Our target is 50S ribosomal protein L7 from Bacillota: MNQFVDVSKVIGMKQTLKAVKEGKALKVILAEDTDESIKKSIVECCDSHQITVERVETKVGLGKAGGIDRAAAVIAIIK

Our starting binder is a nanobody: EVQLVESGGGLVQAGGSLRLSCAASGSISIILASRWYRQAPGKQRELVASIDSGGRTDYVDSVKGRFTISRDNAENTLYLQMNSLKPEDTAVYYCWDLIIGPRIRAYWGQGTQVTVSS

Predicted structure:
């Protein structure tokens, strides 16, 4: 048996906001070098739904952590 | 590779205390969230306590005021302080960590037995 489980996730602002609003988000991870308007939207939505936002330094790093070959501004981990 | 190892379980009389530890080792960039679960004989695994990276905690009602979850970030070790133990707390306790290292993944420990005698 594996010691780990792959987690379900969505990538991007629109999908993250939808998941948070629908109560499906476990955790949100936001790259600091993301456009400020996107960061504001994510943070406000997460605060109003009591979801903690974890910050990482770069979109490139977040994309790699999410298992994709592109930068990612935000990722939501799904329950 | 990340491994979670629980310790601190054992046999204790009702009213007693135990402190569970879960040491995370391996390729860890960030621990995003941590939880303790338990599974009593014949029951489904249930969430007991959670702590997020910002230190926010939550507990199942049956343990509130008796159990405290905490984390030592320098040692990547999760704790569960269990006071005023009752026979109903008897279960295998599992730690769960959501970790970036190098990918975002959830990891389970193998469990530690807690037995509370009356």
């Amino acid at each position: 048996m594996n010691q780990f489980v792959d987690v379900s996730k969505v990538i991007g602002m629109k999908q993250t906001l939808k998941a948070v609003k629908e109560g499906k988000a476990l955790k949100v991870i936001l790259a600091e070098d993301t456009d400020e308007s996107i960061k504001k939207s994510i943070v406000e939505c997460c605060d109003s739904h009591q979801i903690t936002v974890e910050r990482v330094e770069t979109k490139v790093g977040l994309g790699k952590a999410g298992g994709i070959d592109r930068a990612a501004a935000v990722i939501a981990i799904i329950k | 590779e990340v491994q979670l190892v629980e310790s601190g379980g054992g046999l204790v009389q009702a009213g007693g205390s135990l402190r569970l530890s879960c040491a995370a080792s391996g390729s860890i960039s960030i621990i995003l969230a941590s939880r303790w679960y338990r599974q009593a004989p014949g029951k489904q695994r249930e969430l007991v306590a959670s702590i997020d990276s910002g230190g926010r905690t939550d507990y199942v009602d049956s343990v509130k005021g008796r159990f405290t979850i905490s984390r030592d970030n320098a040692e990547n070790t999760l704790y569960l302080q269990m006071n005023s133990l009752k026979p109903e707390d008897t279960a295998v306790y599992y730690c769960w960590d959501l970790i970036i290292g190098p990918r975002i993944r959830a990891y389970w420990g193998q469990g530690t037995q807690v037995t509370v005698s009356s």

The site spans target strands carrying Leu26, Lys27, Ile29, Glu54 and Ile77, a helix carrying Lys64 and Ala65, and loops carrying Gln3 to Val7, Thr52 and Gly67. The nanobody, numbered sequentially along its chain, meets it with all three CDRs and framework residue Trp108. Every structure and binding change here comes from a computational prediction, with nothing measured.

## Mutant 1

We begin with Arg35Lys/Ala106Gly, and predicted binding is weaker. In CDR1, Arg35 only grazes target Leu26, and lysine makes no lasting contact. In CDR3, glycine keeps the backbone hydrogen bond to target Val5. So little changes that the contacts don't explain the drop, although glycine may loosen the backbone. The start remains our working design.

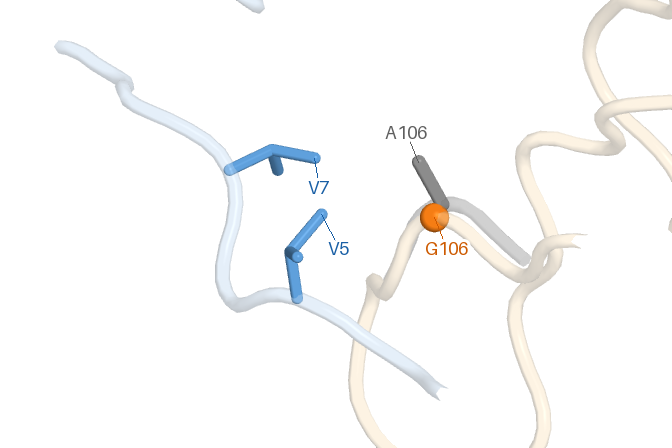
Ala106Gly beside target Val5 and Val7, with the old side chain gray, the new one orange and target residues blue. Dashes in these pictures mark polar contacts in a single prediction; a bond that most other predictions lack is treated as absent in the text.

## Mutant 2

Leu32Tyr/Arg105Lys is predicted to impair binding severely, leaving no reliable docking arrangement. Consider what these residues normally do. CDR1's Leu32 lies against target Lys27, Ile29 and Glu54, while CDR3's Arg105 rests on target Phe4 and forms a salt bridge with Asp6. Tyrosine may be too bulky, or lysine too short; we can't separate the two.

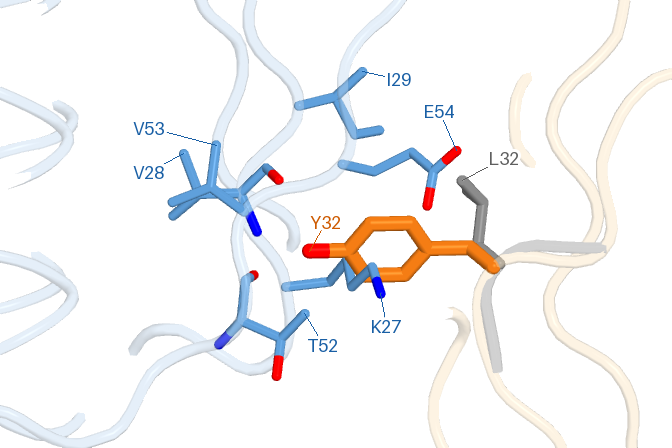
Leu32Tyr, overlaid on the earlier design's pose, with target Lys27, Ile29 and Glu54.

## Mutant 3

With Leu98Arg/Arg103Lys, both in CDR3, the modelled interface deteriorates sharply, and the binder's placement becomes uncertain. In the working design, Leu98 sits against target Ile77 and Arg103 against target Gly67. Lysine preserves the charge at 103, so I suspect position 98, where arginine would bring a charge onto a hydrophobic surface.

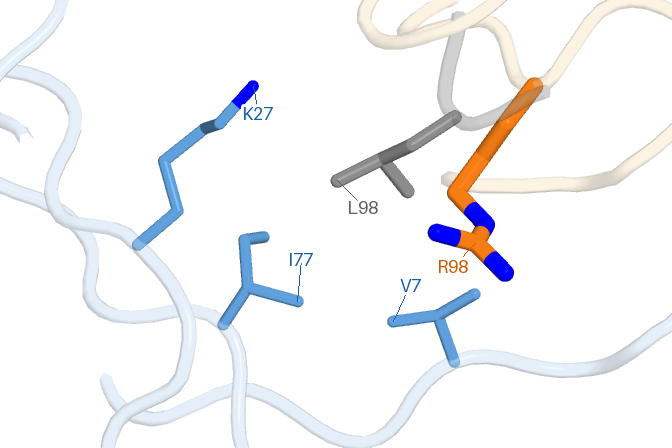
Leu98Arg with target Val7, Lys27 and Ile77.

## Mutant 4

Leu98Tyr/Tyr107Glu is expected to be a much weaker binder, with no trustworthy complex to inspect. Two nonpolar CDR3 contacts are at stake: Leu98 with target Ile77, and Tyr107 with target Phe4. A rigid ring may not fit leucine's place, and charged glutamate is a poor substitute for an aromatic partner.

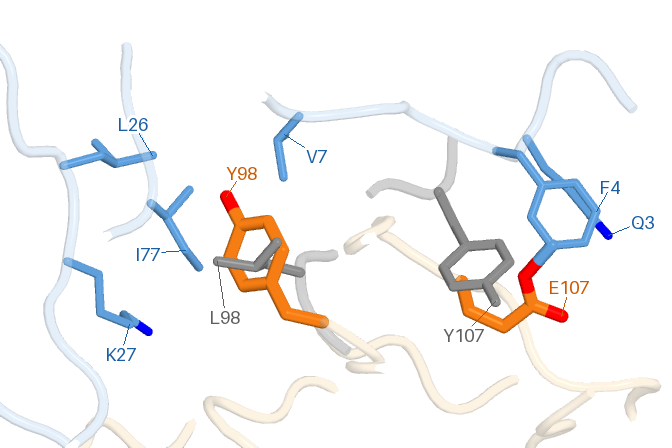
Leu98Tyr/Tyr107Glu with target Phe4, Val7 and Ile77.

## Mutant 5

Next comes Pro102Arg/Ala106Val in CDR3, and predicted binding is essentially unchanged. Arginine, like proline, just brushes target Lys64 and Ala65. Valine keeps the hydrogen bond to target Val5, as we might expect for a bond made by backbone atoms. Binder Ile100 and Ile104 pick up contacts with target Ile29 and Val7, respectively, without evident benefit. We stay with the start.

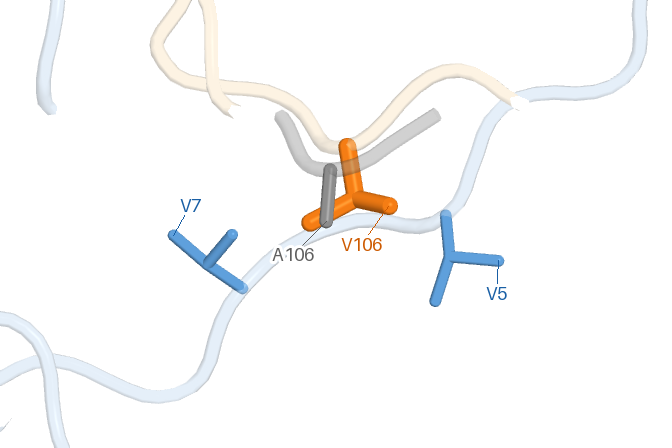
Ala106Val with target Val5 and Val7.

## Mutant 6

Arg35Phe/Arg56Asn is predicted to bind worse. Phenylalanine gives up the faint contact with target Leu26, and in CDR2 the shorter asparagine loses Arg56's hydrogen bond to target Thr52. Gains elsewhere, including a hydrogen bond from binder Trp108 to target Gln3, don't compensate. Both weaker mutants that replace Arg35 change little at that contact, so it may matter to the nanobody's own structure.

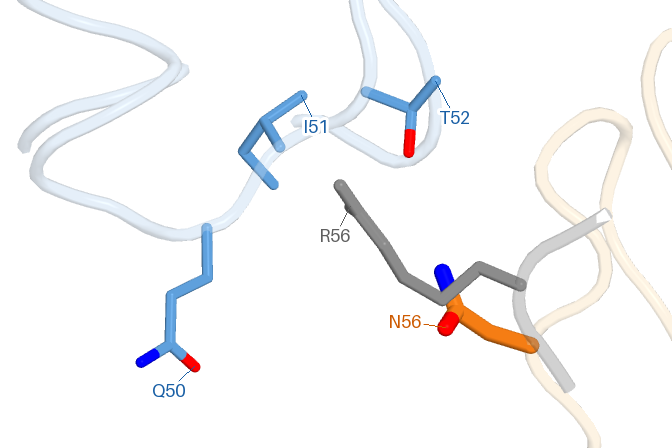
Arg56Asn with target Gln50, Ile51 and Thr52.

## Mutant 7

For Asp52Asn/Ile104Thr, predicted binding is far weaker, and no dependable pose emerges. CDR2's Asp52 normally hydrogen-bonds to target Thr52. CDR3's Ile104 nestles among target Ile29, Ala65 and Ile77, and its backbone bonds to that of Ala65. Smaller, polar threonine would plausibly underfill this hydrophobic patch, though removing aspartate's charge may also contribute.

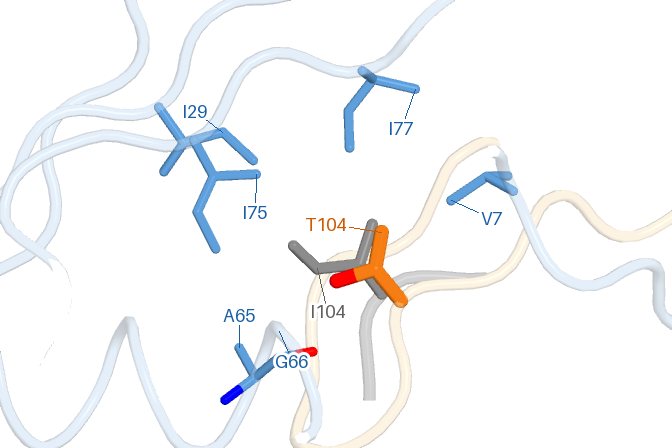
Ile104Thr, overlaid on the earlier design's pose, with target Ile29, Ala65 and Ile77.

## Mutant 8

Ile30Arg/Pro102Ser is predicted to improve binding. In CDR1, Ile30 simply leans on target Glu54. Arginine keeps that contact, adds a salt bridge to the same glutamate, and hydrogen-bonds to the backbone of target Arg55. That is the likeliest source of the gain, but serine may help indirectly: it stays peripheral while its CDR3 neighbors Ile100 and Arg103 gain contact with target Ala65. Both substitutions enter the working design.

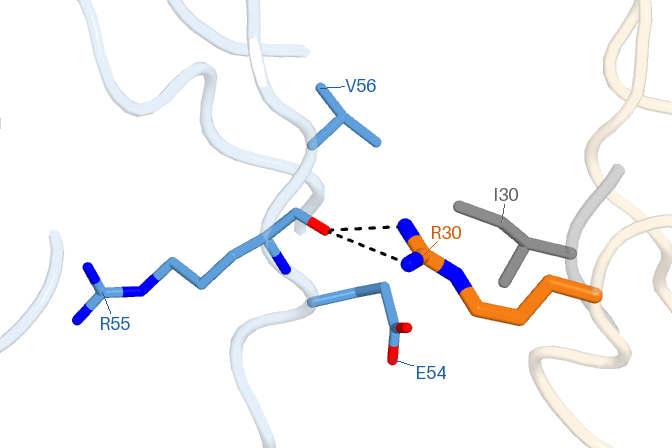
Ile30Arg with target Glu54, Arg55 and Val56.

## Mutant 9

Asp52Glu/Leu98Glu is predicted to bind much worse, and the binder can't be placed with confidence. The extra methylene at 52 could misalign the hydrogen bond to target Thr52. At 98, a carboxylate would face hydrophobic target Ile77, where shedding its water is likely to be costly.

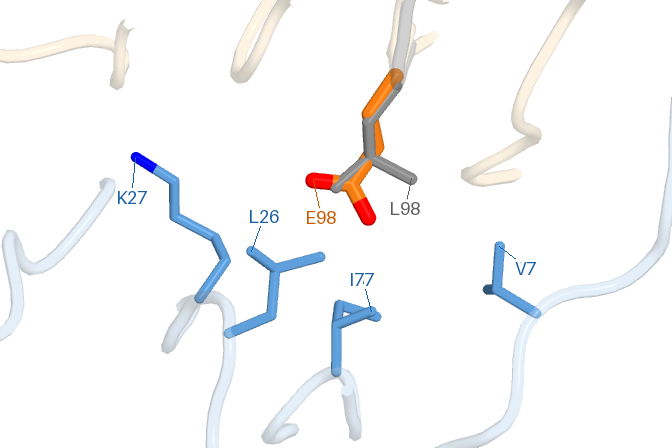
Leu98Glu, overlaid on the earlier design's pose, with target Val7, Leu26, Lys27 and Ile77.

## Mutant 10

With Arg30Trp/Arg35Ile in CDR1, the modelled interface deteriorates badly, leaving its geometry in doubt. Tryptophan has no positive charge with which to reproduce Arg30's salt bridge to target Glu54. Arg35, which in this working design rests against target Leu26, is gone too, so either loss could be responsible.

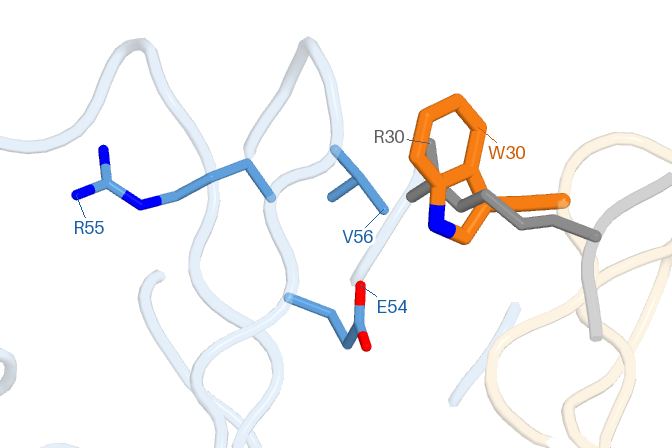
Arg30Trp with target Glu54, Arg55 and Val56.

## Mutant 11

Ala33Ile/Arg56Ser is expected to be a stronger binder. CDR1's Ala33 has no lasting target contact, whereas the larger isoleucine reaches target Leu26 and Lys27, whose long side chains offer nonpolar surface. Binder Ile104 also gains target Ile75. This packing apparently outweighs two lost hydrogen bonds: Arg56's, by now to the backbone of target Gln50, and the one from binder Leu32's backbone to target Lys27. Ser56 makes no steady contact. We carry both substitutions forward.

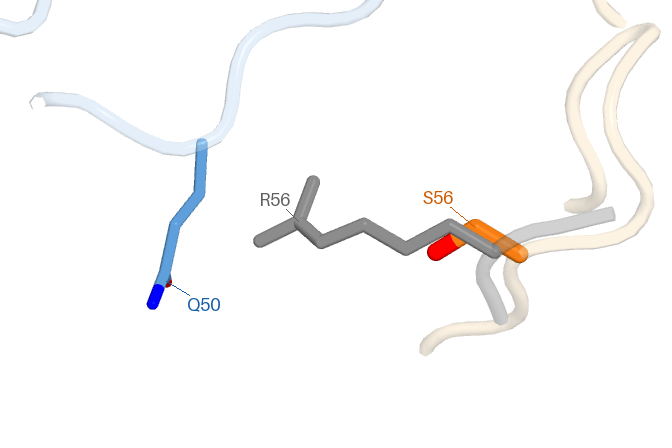
Arg56Ser with target Gln50.

## Mutant 12

Ile100Ser/Ser102Leu, in CDR3, is predicted to impair binding greatly. Ile100 lies against target Ile29 and Ala65, and serine holds on to neither. Leucine at 102 stays at the margin and offers no replacement. Binder Leu32 also loses target Ile29, and Ile104 loses target Ile75, suggesting that the surrounding hydrophobic cluster loosens.

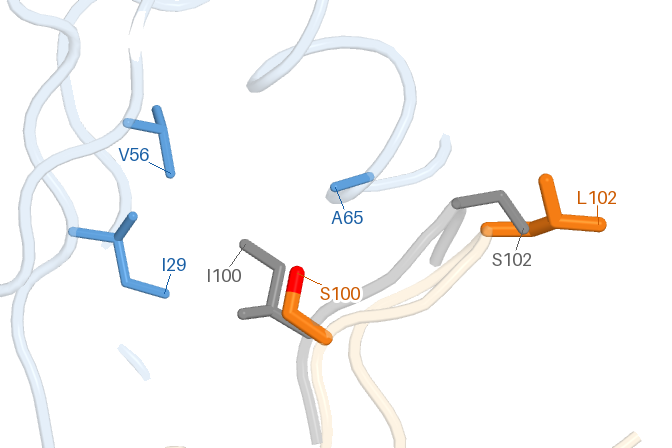
Ile100Ser/Ser102Leu with target Ile29, Val56 and Ala65.

## Mutant 13

Now take Asp52Ser/Arg103Lys, for which predicted binding is weaker. Serine loses the hydrogen bond to target Thr52, perhaps because it is too short. Arg103 currently bonds to the backbone of target Lys64 and contacts Ala65 and Gly67, while lysine only skims them. Binder Leu32 regains its bond to target Lys27, but that isn't enough.

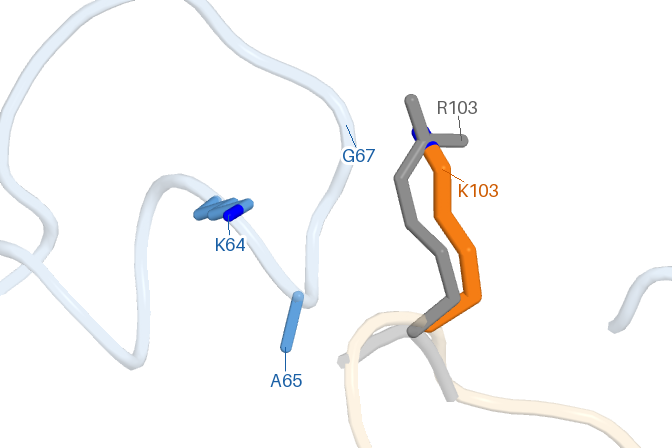
Arg103Lys with target Lys64, Ala65 and Gly67.

## Mutant 14

Leu98Phe/Arg103Ile is expected to be a far weaker binder, with no convincing docked structure. Leu98 touches both target Val7 and Ile77 in the working design. Phenylalanine is hydrophobic too, so if this substitution is responsible, shape matters as well as polarity. Isoleucine, meanwhile, can't supply Arg103's side-chain hydrogen bond to target Lys64.

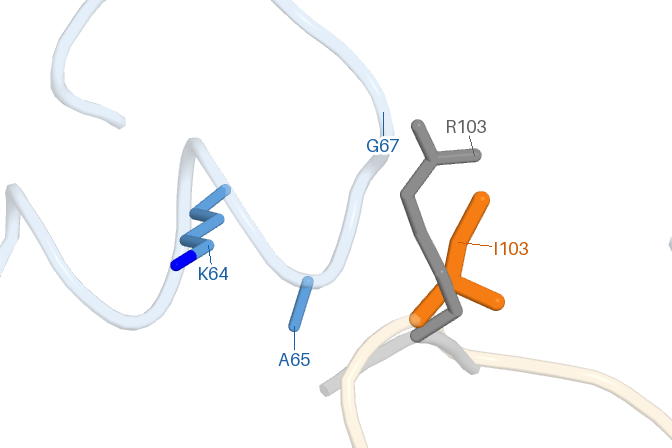
Arg103Ile with target Lys64, Ala65 and Gly67.

## Mutant 15

For Leu98Ser/Ser102Pro, the modelled interface deteriorates markedly. Serine loses target Val7 and scarcely reaches Ile77. The restored proline gains a backbone hydrogen bond with target Ala65, but binder Ile104 slips off target Ile29 and Ile77 toward Val7, and Trp108 loses its backbone bond to target Gln3. Since the start accommodates proline, I infer that Leu98 helps seat the whole of CDR3.

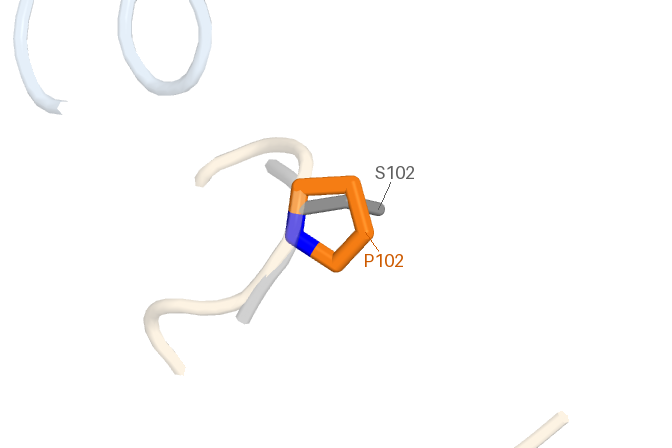
Ser102Pro, with no target residue close enough to be drawn.

## Mutant 16

Leu32Met/Arg103Leu is predicted to bind better. Flexible methionine retains leucine's contacts with target Lys27, Ile29 and Glu54. Leucine at 103 gives up the bond to target Lys64 and only grazes the helix. Binder Ser53 also loses a hydrogen bond to target Lys27, and Ile100 loses target Ile29 and Ala65. The contacts don't explain this gain, but they show that Arg103's bond is dispensable here. Both substitutions join the working design.

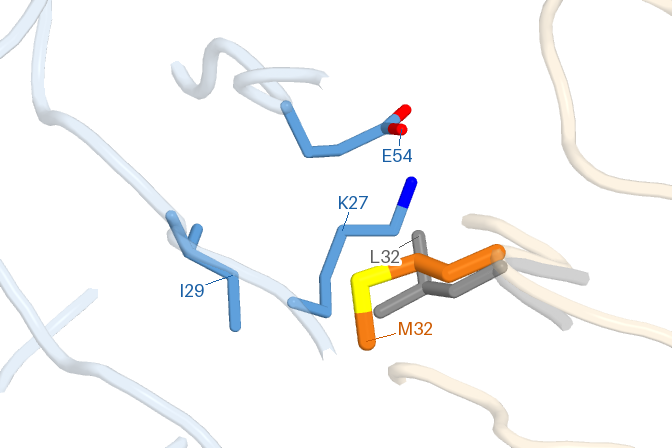
Leu32Met with target Lys27, Ile29 and Glu54.

## Mutant 17

Arg105Ser/Tyr107Met, in CDR3, is predicted to impair binding. Both original residues lie against target Phe4, and Arg105 no longer has its salt bridge in the working design. Methionine keeps contact with the ring, but little serine hardly reaches it. Poorer coverage of Phe4 may explain the drop, even though binder Ile100 regains target Ala65 and Ile104 regains target Ile75.

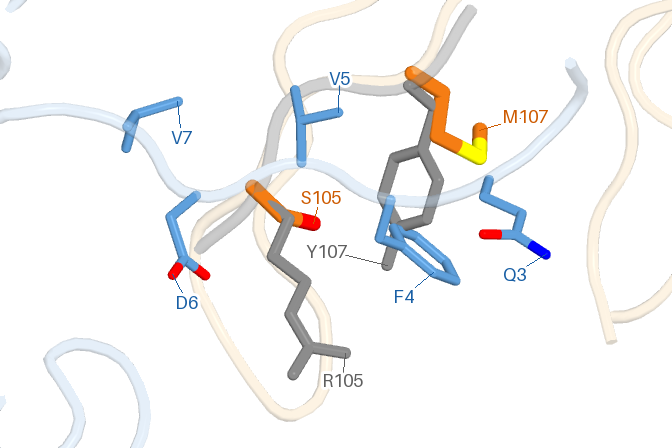
Arg105Ser/Tyr107Met with target Phe4, Val5 and Asp6.

## Mutant 18

With Arg30Asn/Ser53Ala, predicted binding is much weaker. Both positions engage target Glu54. Asparagine still hydrogen-bonds to it, but loses the salt bridge, the packing and the bond to target Arg55's backbone. In CDR2, alanine lacks the hydroxyl that Ser53 offers the glutamate. One neutral hydrogen bond seems a poor replacement for that network.

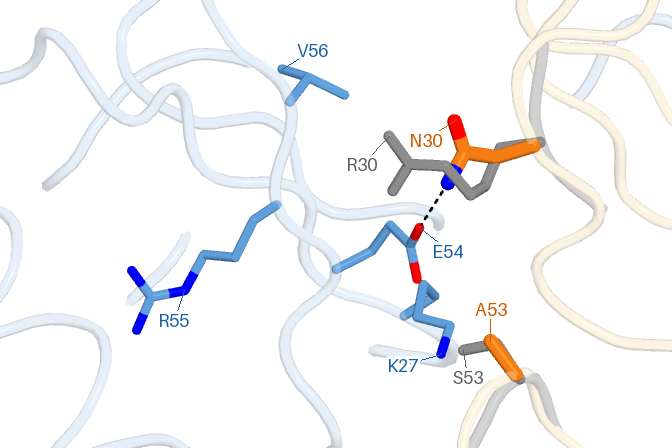
Arg30Asn/Ser53Ala with target Lys27, Glu54 and Arg55.

## What this target wants

The best design is mutant 16, which carries Ile30Arg/Leu32Met/Ala33Ile/Arg56Ser/Pro102Ser/Arg103Leu. It is predicted to bind far better than the start, with a confidently modelled interface.

Its sequence is: EVQLVESGGGLVQAGGSLRLSCAASGSISRIMISRWYRQAPGKQRELVASIDSGGSTDYVDSVKGRFTISRDNAENTLYLQMNSLKPEDTAVYYCWDLIIGSLIRAYWGQGTQVTVSS

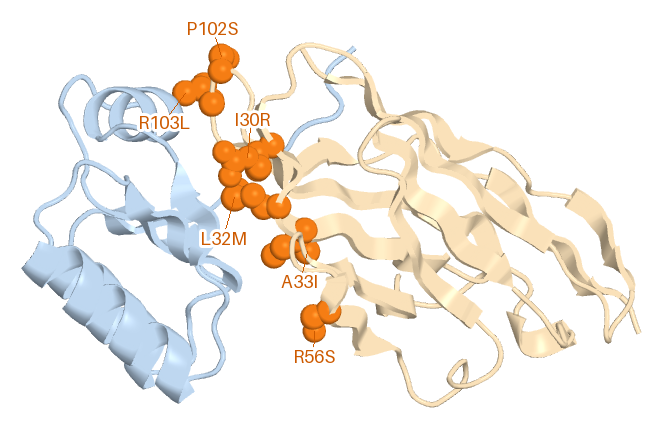
The whole final complex, with the target pale blue, the binder pale orange and side chains that differ from the start as orange spheres.

Substitutions always came in pairs, so individual preferences remain inferences. On the polar side, the predictions favor a long, positive arginine at binder position 30 and a serine hydroxyl at 53, both facing target Glu54, with Asp52 bonding to target Thr52.

In the hydrophobic center, they favor aliphatic side chains: Met32 and Ile33 over the target strand from Leu26 to Ile29, Leu98 against target Ile77, and Ile104 among target Ile29, Ala65 and Ile77. Along the target's N-terminal loop, long Arg105 and aromatic Tyr107 cover Phe4, while binder residues 106 and 108 supply backbone hydrogen bonds. Binder positions 56, 102 and 103 need no close contact.

The predictions argue against tyrosine at 32, small polar residues at 100 or 104, and removing the charge at 30. They also favor leaving Arg35, Asp52 and especially Leu98 alone: every mutant that makes position 98 charged, aromatic or small is predicted to bind far worse.